Antibody Fv design against a RelE/StbE family toxin

The starting design is an antibody Fv modelled against a bacterial addiction module toxin of the RelE/StbE family. Its CDR-H3 lies along a strand near the target's N-terminus, while CDR-L1 and CDR-L3 cover the neighbouring helices. All structures and binding effects here are computed, not measured, and may be mistaken.

Target sequence: MGFSIRIKQSAAKALAGIDKKDRLRLVSAIDELAENPYRGSALKGDLTGLRRIRVGNYRVVYEIREGELIVLVVRIAHRREVYRR

Starting design: VH: QVQLQQSGPRLVRPSQTLSLTCAISGDSVSNSSLAWSWIRQSPSRGLEWLGRTYYRSRWENDYAVSVKSRITVNPDTSRNQFTLQLNSVTPEDTALYYCARSPNNDDYPNPGLFHYWGQGTLVTVSS VL: QSALTQPASVSGSPGQSITISCTGTSSNSFGLYGVNWYQQHPDKAPKVLLYEVSKRPSGVSSRFSGSKSGNTASLTISGLQAEDQADYHCSSVNLDLQAVFGGGTKLTVL

Structure prediction before any mutation:
């Protein structure tokens, strides 16, 4: 029916290191992806197949696995660092 | 088939160390796709996650804030088991103690999902 | 105070449907991995009924269903049977990636 949220271990650890106020905003934004997984912008180049949402100074990079009904959060990082190889 | 078999003393005196062992069959304690936890249950606090150990390039531990200063969870790869040590116990530590396993995959760990549990060990802390 | 609040007890008659609630302290209480539900019979370890809000493990009856709205998760048991009499626990994963449990709900089947 709806999408489940899953988070890669590395993204979850990055989230735990972020200030609590920003963590709360990030988790709320991630949870909303279950109801609207396509709200983020599609990424290009080396990140083709991934999408991104903006949450303050942070960016959440995720993949939609539509056949499994999963939104997989692959990276959470500050906007200046999120696209590093 | 996976089994978690607990052992350890059932009576511990206040100020001493509570020590329990969870022997694993059907899995390896060093399997990086899994995490190994201790959880306790008492009438006053219900189920309470205490801590875990897992292997990801190195051994890692996470401990609940309520016990962090007193707890150690150690793997033992040679015996395929893991242990709980809880120091300086008081009667408030009287509980039914369980070991449990959770998924720890790269793509979707779930540290709150415990499919496999040991049989439970009731530990009484009393003089 | 528990981070997840459940009613202490609920009751129902065979054949009825009942719902057990699990309320977090904020709208993001279930945002990381959803809610998990455990059934526990006397003298037994808990058993997973549902995970990621509504997913059932193999071997769990479709009579058990789950949902979430805002900061409240619900376990619904339809067609109550005598063997459903047990304790029911919800759990989630907090912002520090630690498991937290509700206080538990005793279901009595009358």
């Amino acid at each position: 029916m709806g999408f489940s949220i899953r988070i890669k271990q590395s993204a979850a650890k990055a989230l735990a290191g972020i200030d609590k106020k920003d963590r709360l905003r990030l988790v709320s934004a991630i949870d909303e992806l279950a109801e609207n997984p396509y709200r983020g912008s599609a990424l290009k180049g080396d990140l083709t197949g991934l999408r991104r949402i903006r949450v303050g100074n942070y960016r959440v990079v995720y993949e939609i696995r539509e056949g499994e009904l999963i939104v997989l959060v692959v990276r959470i990082a500050h906007r200046r660092e999120v696209y590093r190889r | 088939q996976v089994q978690l078999q607990q052992s350890g003393p059932r009576l511990v005196r206040p100020s001493q160390t509570l020590s329990l062992t969870c022997a694993i069959s059907g899995d390896s304690v060093s399997n990086s796709s899994l995490a190994w936890s201790w959880i306790r249950q008492s009438p006053s606090r219900g189920l309470e996650w205490l801590g875990r150990t897992y292997y990801r390039s190195r051994w890692e531990n996470d401990y609940a804030v309520s016990v962090k200063s007193r707890i150690t969870v150690n793997p033992d790869t040679s015996r395929n088991q893991f242990t709980l040590q809880l120091n300086s116990v008081t009667p408030e530590d009287t509980a039914l103690y369980y070991c449990a396993r959770s998924p720890n995959n790269d793509d979707y760990p779930n540290p709150g999902l415990f499919h496999y549990w040991g049989q439970g060990t009731l530990v009484t802390v009393s003089s | 105070q528990s981070a997840l609040t459940q009613p202490a007890s609920v009751s129902g008659s065979p054949g009825q449907s009942i719902t057990i609630s699990c309320t977090g302290t904020s709208s993001n209480s279930f945002g990381l991995y959803g809610v998990n539900w455990y059934q526990q019979h006397p003298d037994k370890a808990p058993k997973v009924l549902l995970y990621e809000v509504s997913k059932r493990p193999s071997g769990v009856s479709s009579r058990f269903s789950g949902s979430k709205s805002g900061n409240t998760a619900s376990l619904t048991i339809s067609g109550l049977q005598a063997e459903d009499q047990a304790d029911y626990h919800c759990s989630s994963v907090n912002l520090d990636l630690q498991a937290v449990f509700g206080g538990g709900t005793k279901l009595t089947v009358l």

Numbering is sequential along each chain, not by an antibody scheme. Heavy-chain R56, N104, D106 and P109 gather around target Q9, and light-chain L32, L95 and L97 rest on a hydrophobic patch. Salt bridges reach target R6, R23, D31 and R65.

The first mutant changes heavy-chain D to W at position 107, where the CDR-H3 aspartate forms a salt bridge with target R65. The mutation leaves the Fv a weaker predicted binder and is dropped. The tryptophan lies against target R65 and L72, but this packing apparently does not repay the lost charge pair.

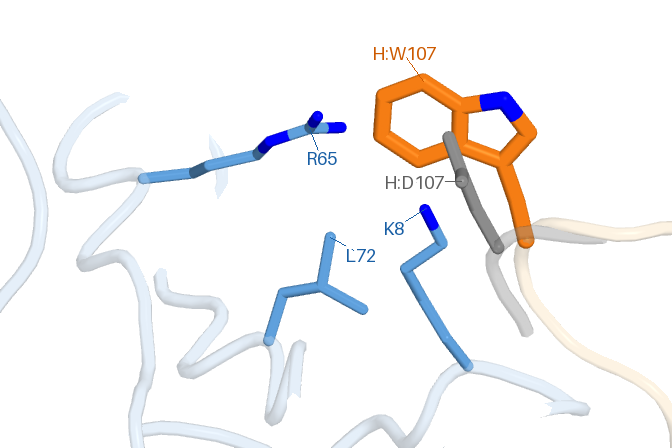
Heavy-chain D to W at position 107, with the old side chain gray, the new one orange, and target K8, R65 and L72 blue. Each close-up shows one of several predicted models, with close polar atoms joined by dashes; the description keeps to bonds found in a majority of the models.

Light-chain L to T at position 32 replaces a CDR-L1 leucine that rests on target I7, L15 and V27. This mutant is predicted to perform far worse than the starting design. No reliable pose emerges, so its contacts are unknown, though a short polar side chain is probably a poor match for that hydrophobic surface.

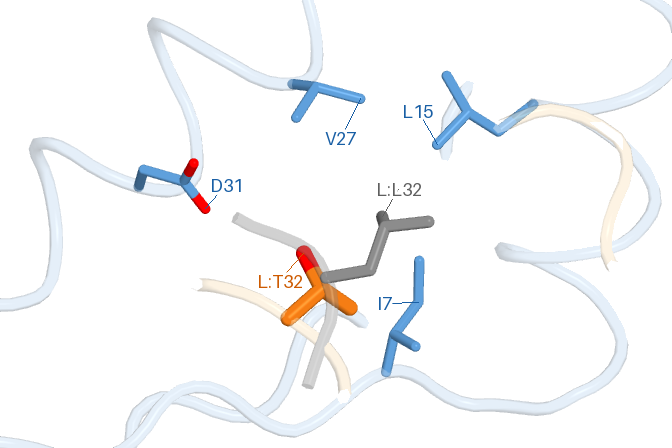
Light-chain L to T at position 32, with target I7, L15, V27 and D31.

The next mutant combines heavy-chain R to K at position 56, in CDR-H2, with heavy-chain P to V at position 109, in CDR-H3. Both old residues pack against target Q9, and the arginine also hydrogen-bonds to it. Following these mutations, the Fv is predicted to bind more strongly, and it becomes the best design so far. The lysine keeps the packing without the hydrogen bond, and the valine only grazes target I7, Q9 and A12. These contacts do not explain the gain, and neither mutation can be credited alone.

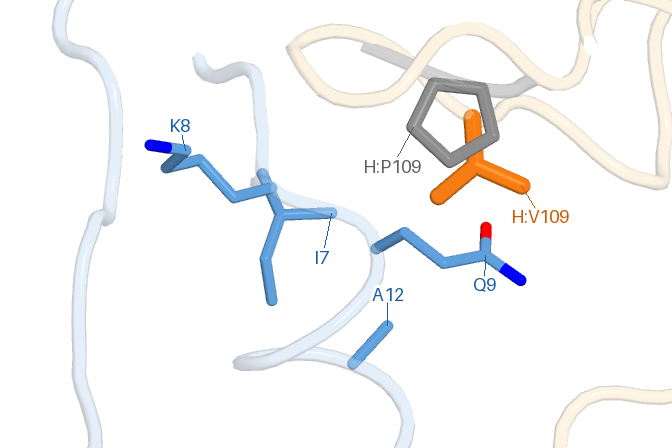
Heavy-chain P to V at position 109, with target I7, K8, Q9 and A12.

On this background, heavy-chain D to S at position 107 replaces an aspartate that now pairs with both target K8 and R65. Modelled engagement of the target wanes. The serine merely brushes target I7, K8 and L72, and light-chain N28 loses its hold on target L24 and V27. Since both a large and a small neutral residue fall short here, the negative charge is probably what matters.

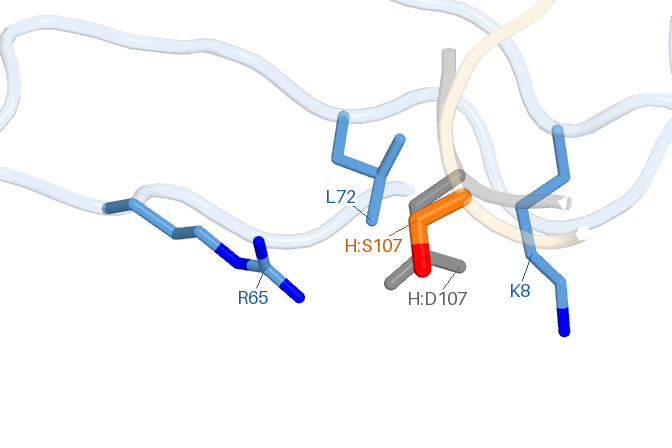
Heavy-chain D to S at position 107, with target K8, R65 and L72.

Light-chain K to Y at position 55 alters a CDR-L2 lysine in faint contact with target S4. Binding drops, according to the model. The tyrosine packs against target S4 and hydrogen-bonds to it, and light-chain E52 gains packing on target R6, while light-chain N28 loses its hydrogen bond to the target L24 backbone. The local gains may come at the expense of fit elsewhere.

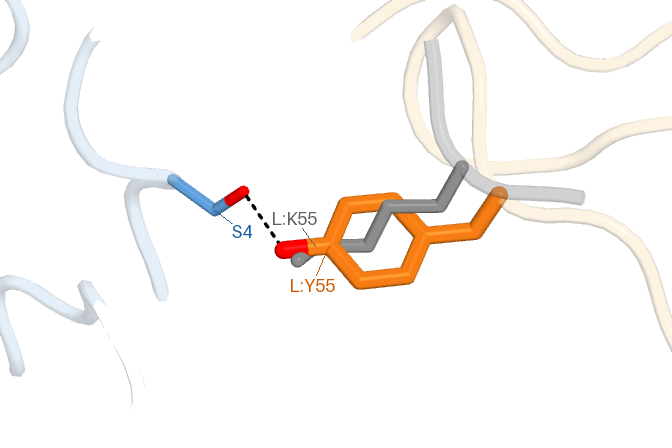
Light-chain K to Y at position 55, with target S4.

Heavy-chain D to E at position 106 comes with heavy-chain V to T at position 109. The aspartate makes a backbone-to-backbone hydrogen bond with target Q9, and the valine lightly touches target I7, Q9 and A12. Incorporating both is expected to reduce affinity sharply. The threonine packs against target Q9, but the glutamate only skims target K8, Q9 and S10. Loss of the backbone bond is a plausible cause, although the mutations cannot be separated.

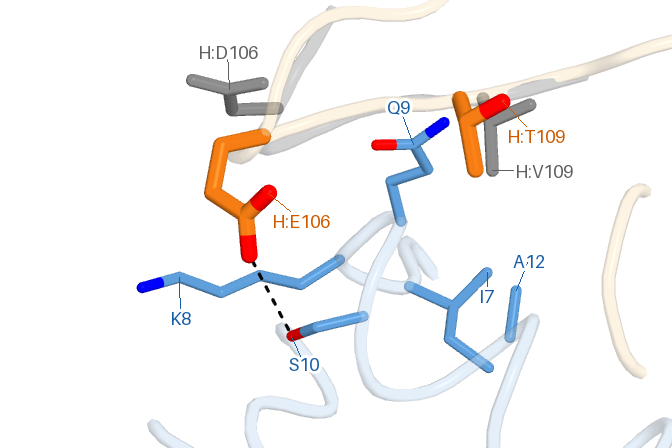
Heavy-chain D to E at position 106 and V to T at position 109, with target I7, K8, Q9, S10 and A12.

Another mutant joins light-chain L to Q at position 32 with light-chain K to I at position 55. The leucine currently sits on target L15, V27 and I30, and the lysine just reaches target S4. The pair leaves the Fv a much weaker predicted binder. The glutamine retains only target V27, the isoleucine finds no lasting contact, and heavy-chain D107 loses its salt bridge to target K8. As with threonine, a polar residue at position 32 is the likely problem, though the isoleucine may contribute.

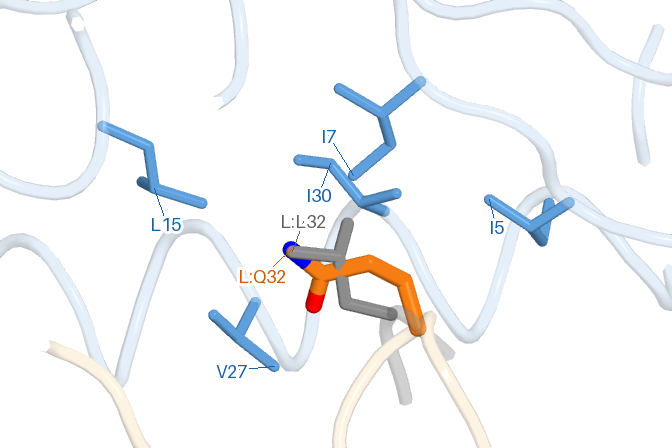
Light-chain L to Q at position 32, with target I5, I7, L15, V27 and I30.

Heavy-chain D to N at position 106 is paired with light-chain D to N at position 96, in CDR-L3. The former aspartate supplies the backbone bond to target Q9, the latter a salt bridge to target R23. In the prediction, this mutant performs far worse than the best design so far. It cannot be placed on the target with confidence. Removing negative charge opposite a basic surface may be responsible, but each mutation's share is unknown.

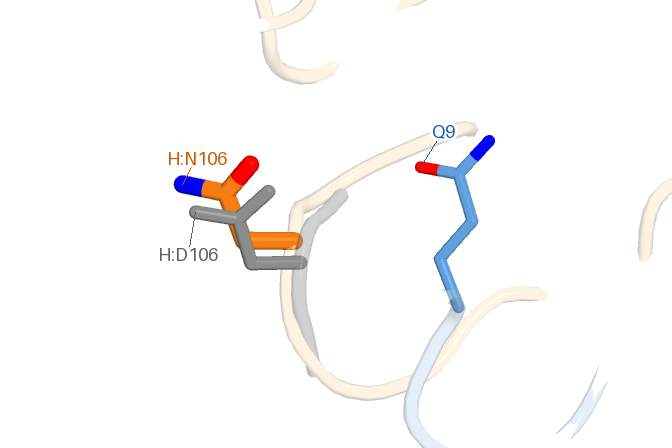
Heavy-chain D to N at position 106, with target Q9.

Within CDR-H3, heavy-chain N to H at position 104 accompanies heavy-chain D to H at position 106. The asparagine is at this point only grazing target Q9, whose backbone bonds to that of the aspartate. Following these mutations, the Fv is predicted to bind more weakly. Heavy-chain H104 and H106 pack against and hydrogen-bond to target Q9 and K8 respectively, the backbone bond survives, and heavy-chain K56 gains a hydrogen bond to target Q9. However, heavy-chain D107 loses its salt bridge to target K8, and light-chain N28 and L95 lose contacts with target L24 and V27 respectively. Those losses seem to outweigh the additions.

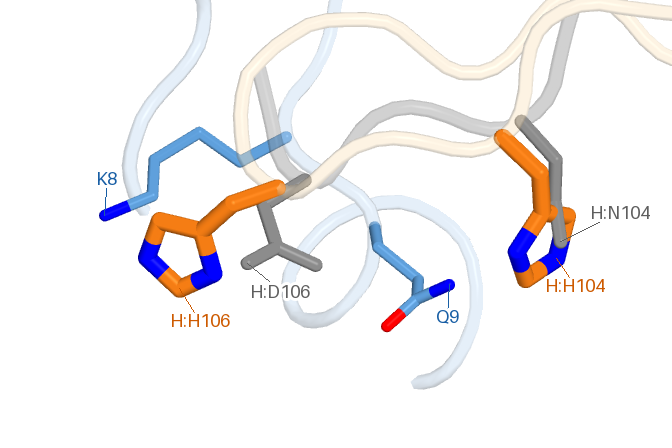
Heavy-chain N to H at position 104 and D to H at position 106, with target K8 and Q9.

Light-chain E to D at position 52 shortens a CDR-L2 side chain that forms a salt bridge with target R6. Computed engagement intensifies, and the mutation is carried forward. The aspartate has no stable contact in this model. Heavy-chain V109 now packs against target I7, and light-chain L95 and L97 against target R23 and K13, while heavy-chain K56 and light-chain N28 lose contacts. The shorter acid may let the Fv settle differently on the target.

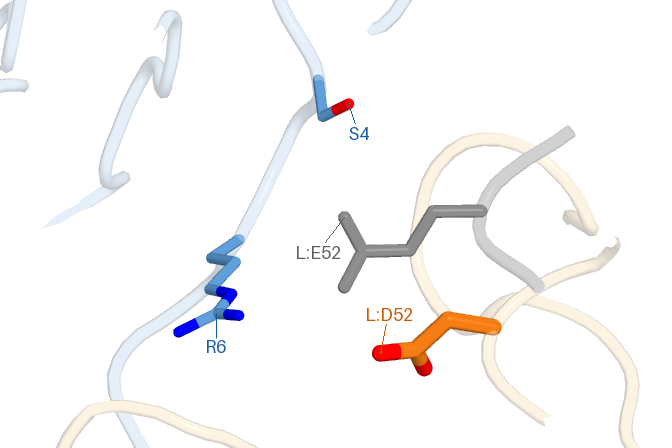
Light-chain E to D at position 52, with target S4 and R6.

Light-chain S to F at position 29 replaces a CDR-L1 serine that brushes target V27 and D31. Predicted binding drops steeply. The phenylalanine makes only glancing contact with target D31. Light-chain L32 and L95 gain packing on target V27 and L24, but light-chain L97 loses target K13. The contacts hardly explain so large a fall, though the ring may be too bulky for this part of the loop.

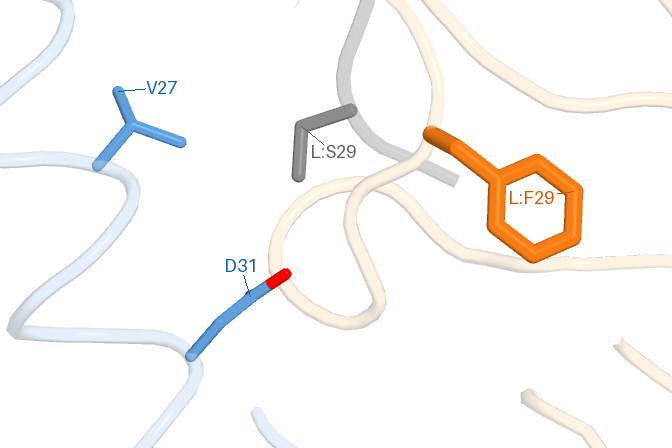
Light-chain S to F at position 29, with target V27 and D31.

Heavy-chain P to Y at position 111 changes a CDR-H3 proline with no consistent target contact. Incorporating it is predicted to boost affinity, making this the best design so far. The tyrosine just reaches target Q9, and light-chain L32 gains packing on target V27. With so little direct contact, the benefit may come through the shape of the loop.

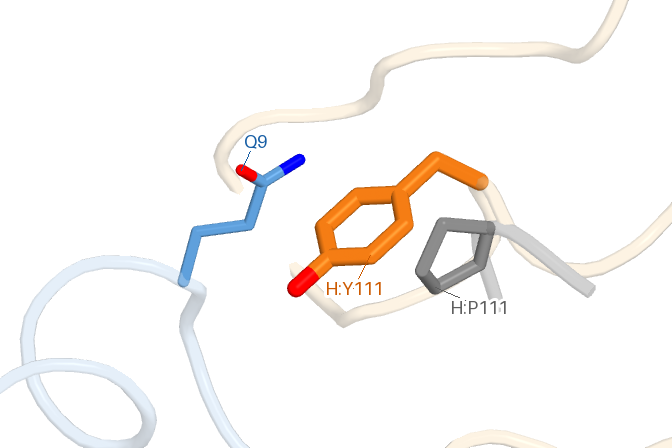
Heavy-chain P to Y at position 111, with target Q9.

Heavy-chain N to T at position 104 is combined with light-chain G to L at position 31. The asparagine now hydrogen-bonds to target Q9, and the CDR-L1 glycine lightly touches target I5 and D31. Together they leave the Fv a far weaker binder in the model. The threonine scarcely meets target Q9, the leucine has no steady partner, and heavy-chain D106 loses its backbone bond to target Q9. Either mutation could have disturbed that anchor.

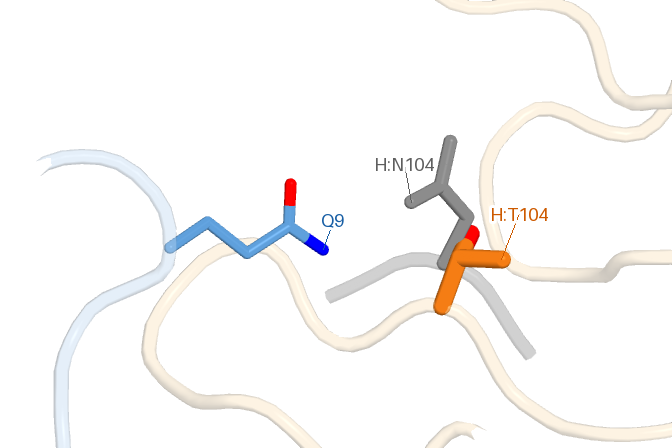
Heavy-chain N to T at position 104, with target Q9.

Heavy-chain Y to N at position 108 replaces a CDR-H3 ring that lies against target R6. The mutant is predicted to perform on par with the best design so far, so the tyrosine stays. The asparagine still packs against target R6, while light-chain D52 loses a salt bridge to that arginine which had formed in the best design so far. Neither the ring nor that bridge appears essential.

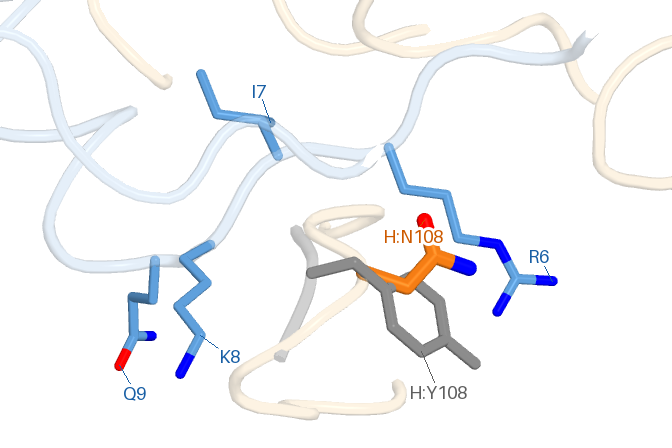
Heavy-chain Y to N at position 108, with target R6, I7, K8 and Q9.

Light-chain L to D at position 95 changes a CDR-L3 leucine that packs against target R23 and V27 and hydrogen-bonds to the arginine through its backbone. Following the mutation, the Fv is expected to bind more weakly. The aspartate packs against target R23 and forms a salt bridge with it, but light-chain D96 loses its own bridge, and the backbone bond and target V27 contact disappear. One charge pair seems simply to replace another, at the cost of hydrophobic packing.

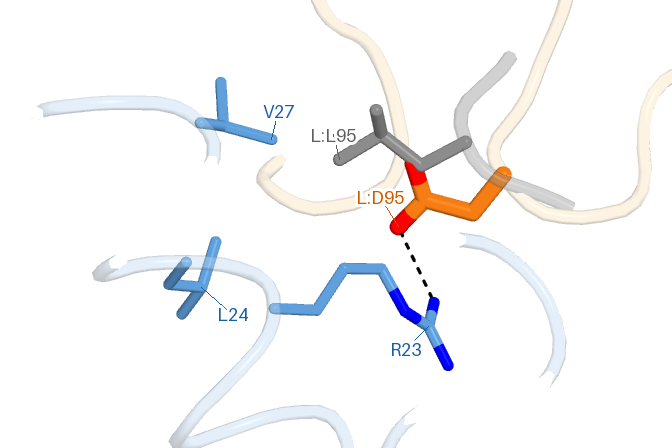
Light-chain L to D at position 95, with target R23, L24 and V27.

Light-chain D to Q at position 96 neutralizes the aspartate that pairs with target R23. Binding holds about steady, according to the model, and the mutation is not adopted. The glutamine only skims target A16 and R23, and light-chain L95 stops packing against that arginine. This salt bridge probably contributes little on its own.

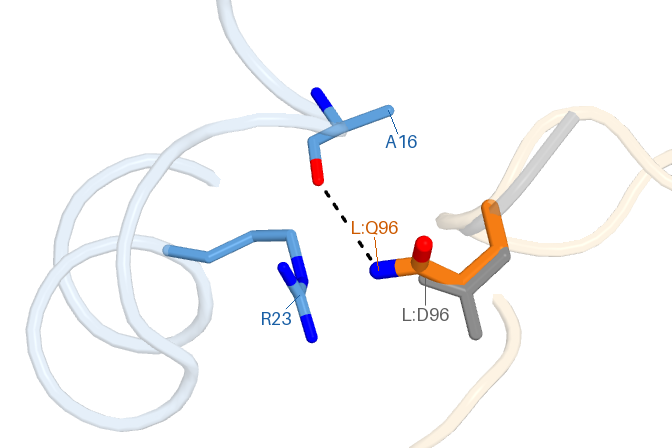
Light-chain D to Q at position 96, with target A16 and R23.

The best design overall carries heavy-chain R to K at position 56, P to V at position 109 and P to Y at position 111, plus light-chain E to D at position 52. It is predicted to bind far better than the starting design, with a confidently modelled interface.

Final design: VH: QVQLQQSGPRLVRPSQTLSLTCAISGDSVSNSSLAWSWIRQSPSRGLEWLGRTYYKSRWENDYAVSVKSRITVNPDTSRNQFTLQLNSVTPEDTALYYCARSPNNDDYVNYGLFHYWGQGTLVTVSS VL: QSALTQPASVSGSPGQSITISCTGTSSNSFGLYGVNWYQQHPDKAPKVLLYDVSKRPSGVSSRFSGSKSGNTASLTISGLQAEDQADYHCSSVNLDLQAVFGGGTKLTVL

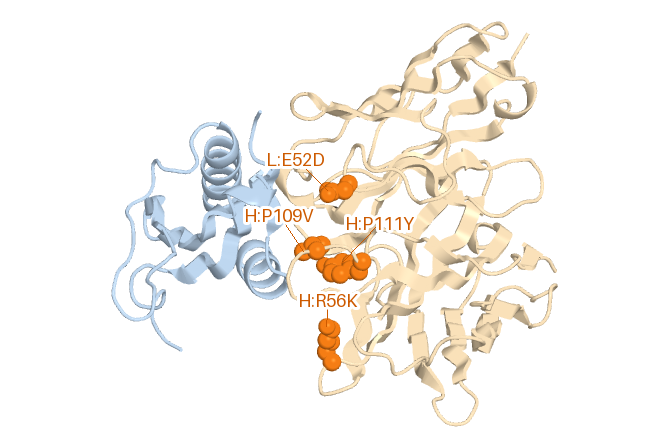
The whole final complex, with the target pale blue, the binder pale orange, and side chains that differ from the start as orange spheres.

The predictions favor a binder that holds target Q9 with hydrogen bonds and covers the adjacent helices with hydrophobic side chains. Heavy-chain N104 and the backbones of heavy-chain N105 and D106 bond to that glutamine, with heavy-chain V109 packed against it. Light-chain L32 and L95 cover target V27, light-chain Y33 covers target I7 and A12, and light-chain L97 lies on target A12, K13 and A16. Aspartate is preferred at heavy-chain position 107, although its salt bridges are not seen in the final interface. Aspartate at light-chain position 52 and tyrosine at heavy-chain position 111 also help, perhaps indirectly, while heavy-chain position 108 and light-chain position 96 tolerate asparagine and glutamine respectively.

The predictions disfavor polar replacements for light-chain L32 and L95, an aromatic ring at light-chain positions 29 or 55, and changes that break the backbone bond to target Q9. Heavy-chain D106 and light-chain G31 are safest left alone, though both were changed only alongside other mutations. A new local contact is no assurance of better predicted binding when contacts elsewhere are lost.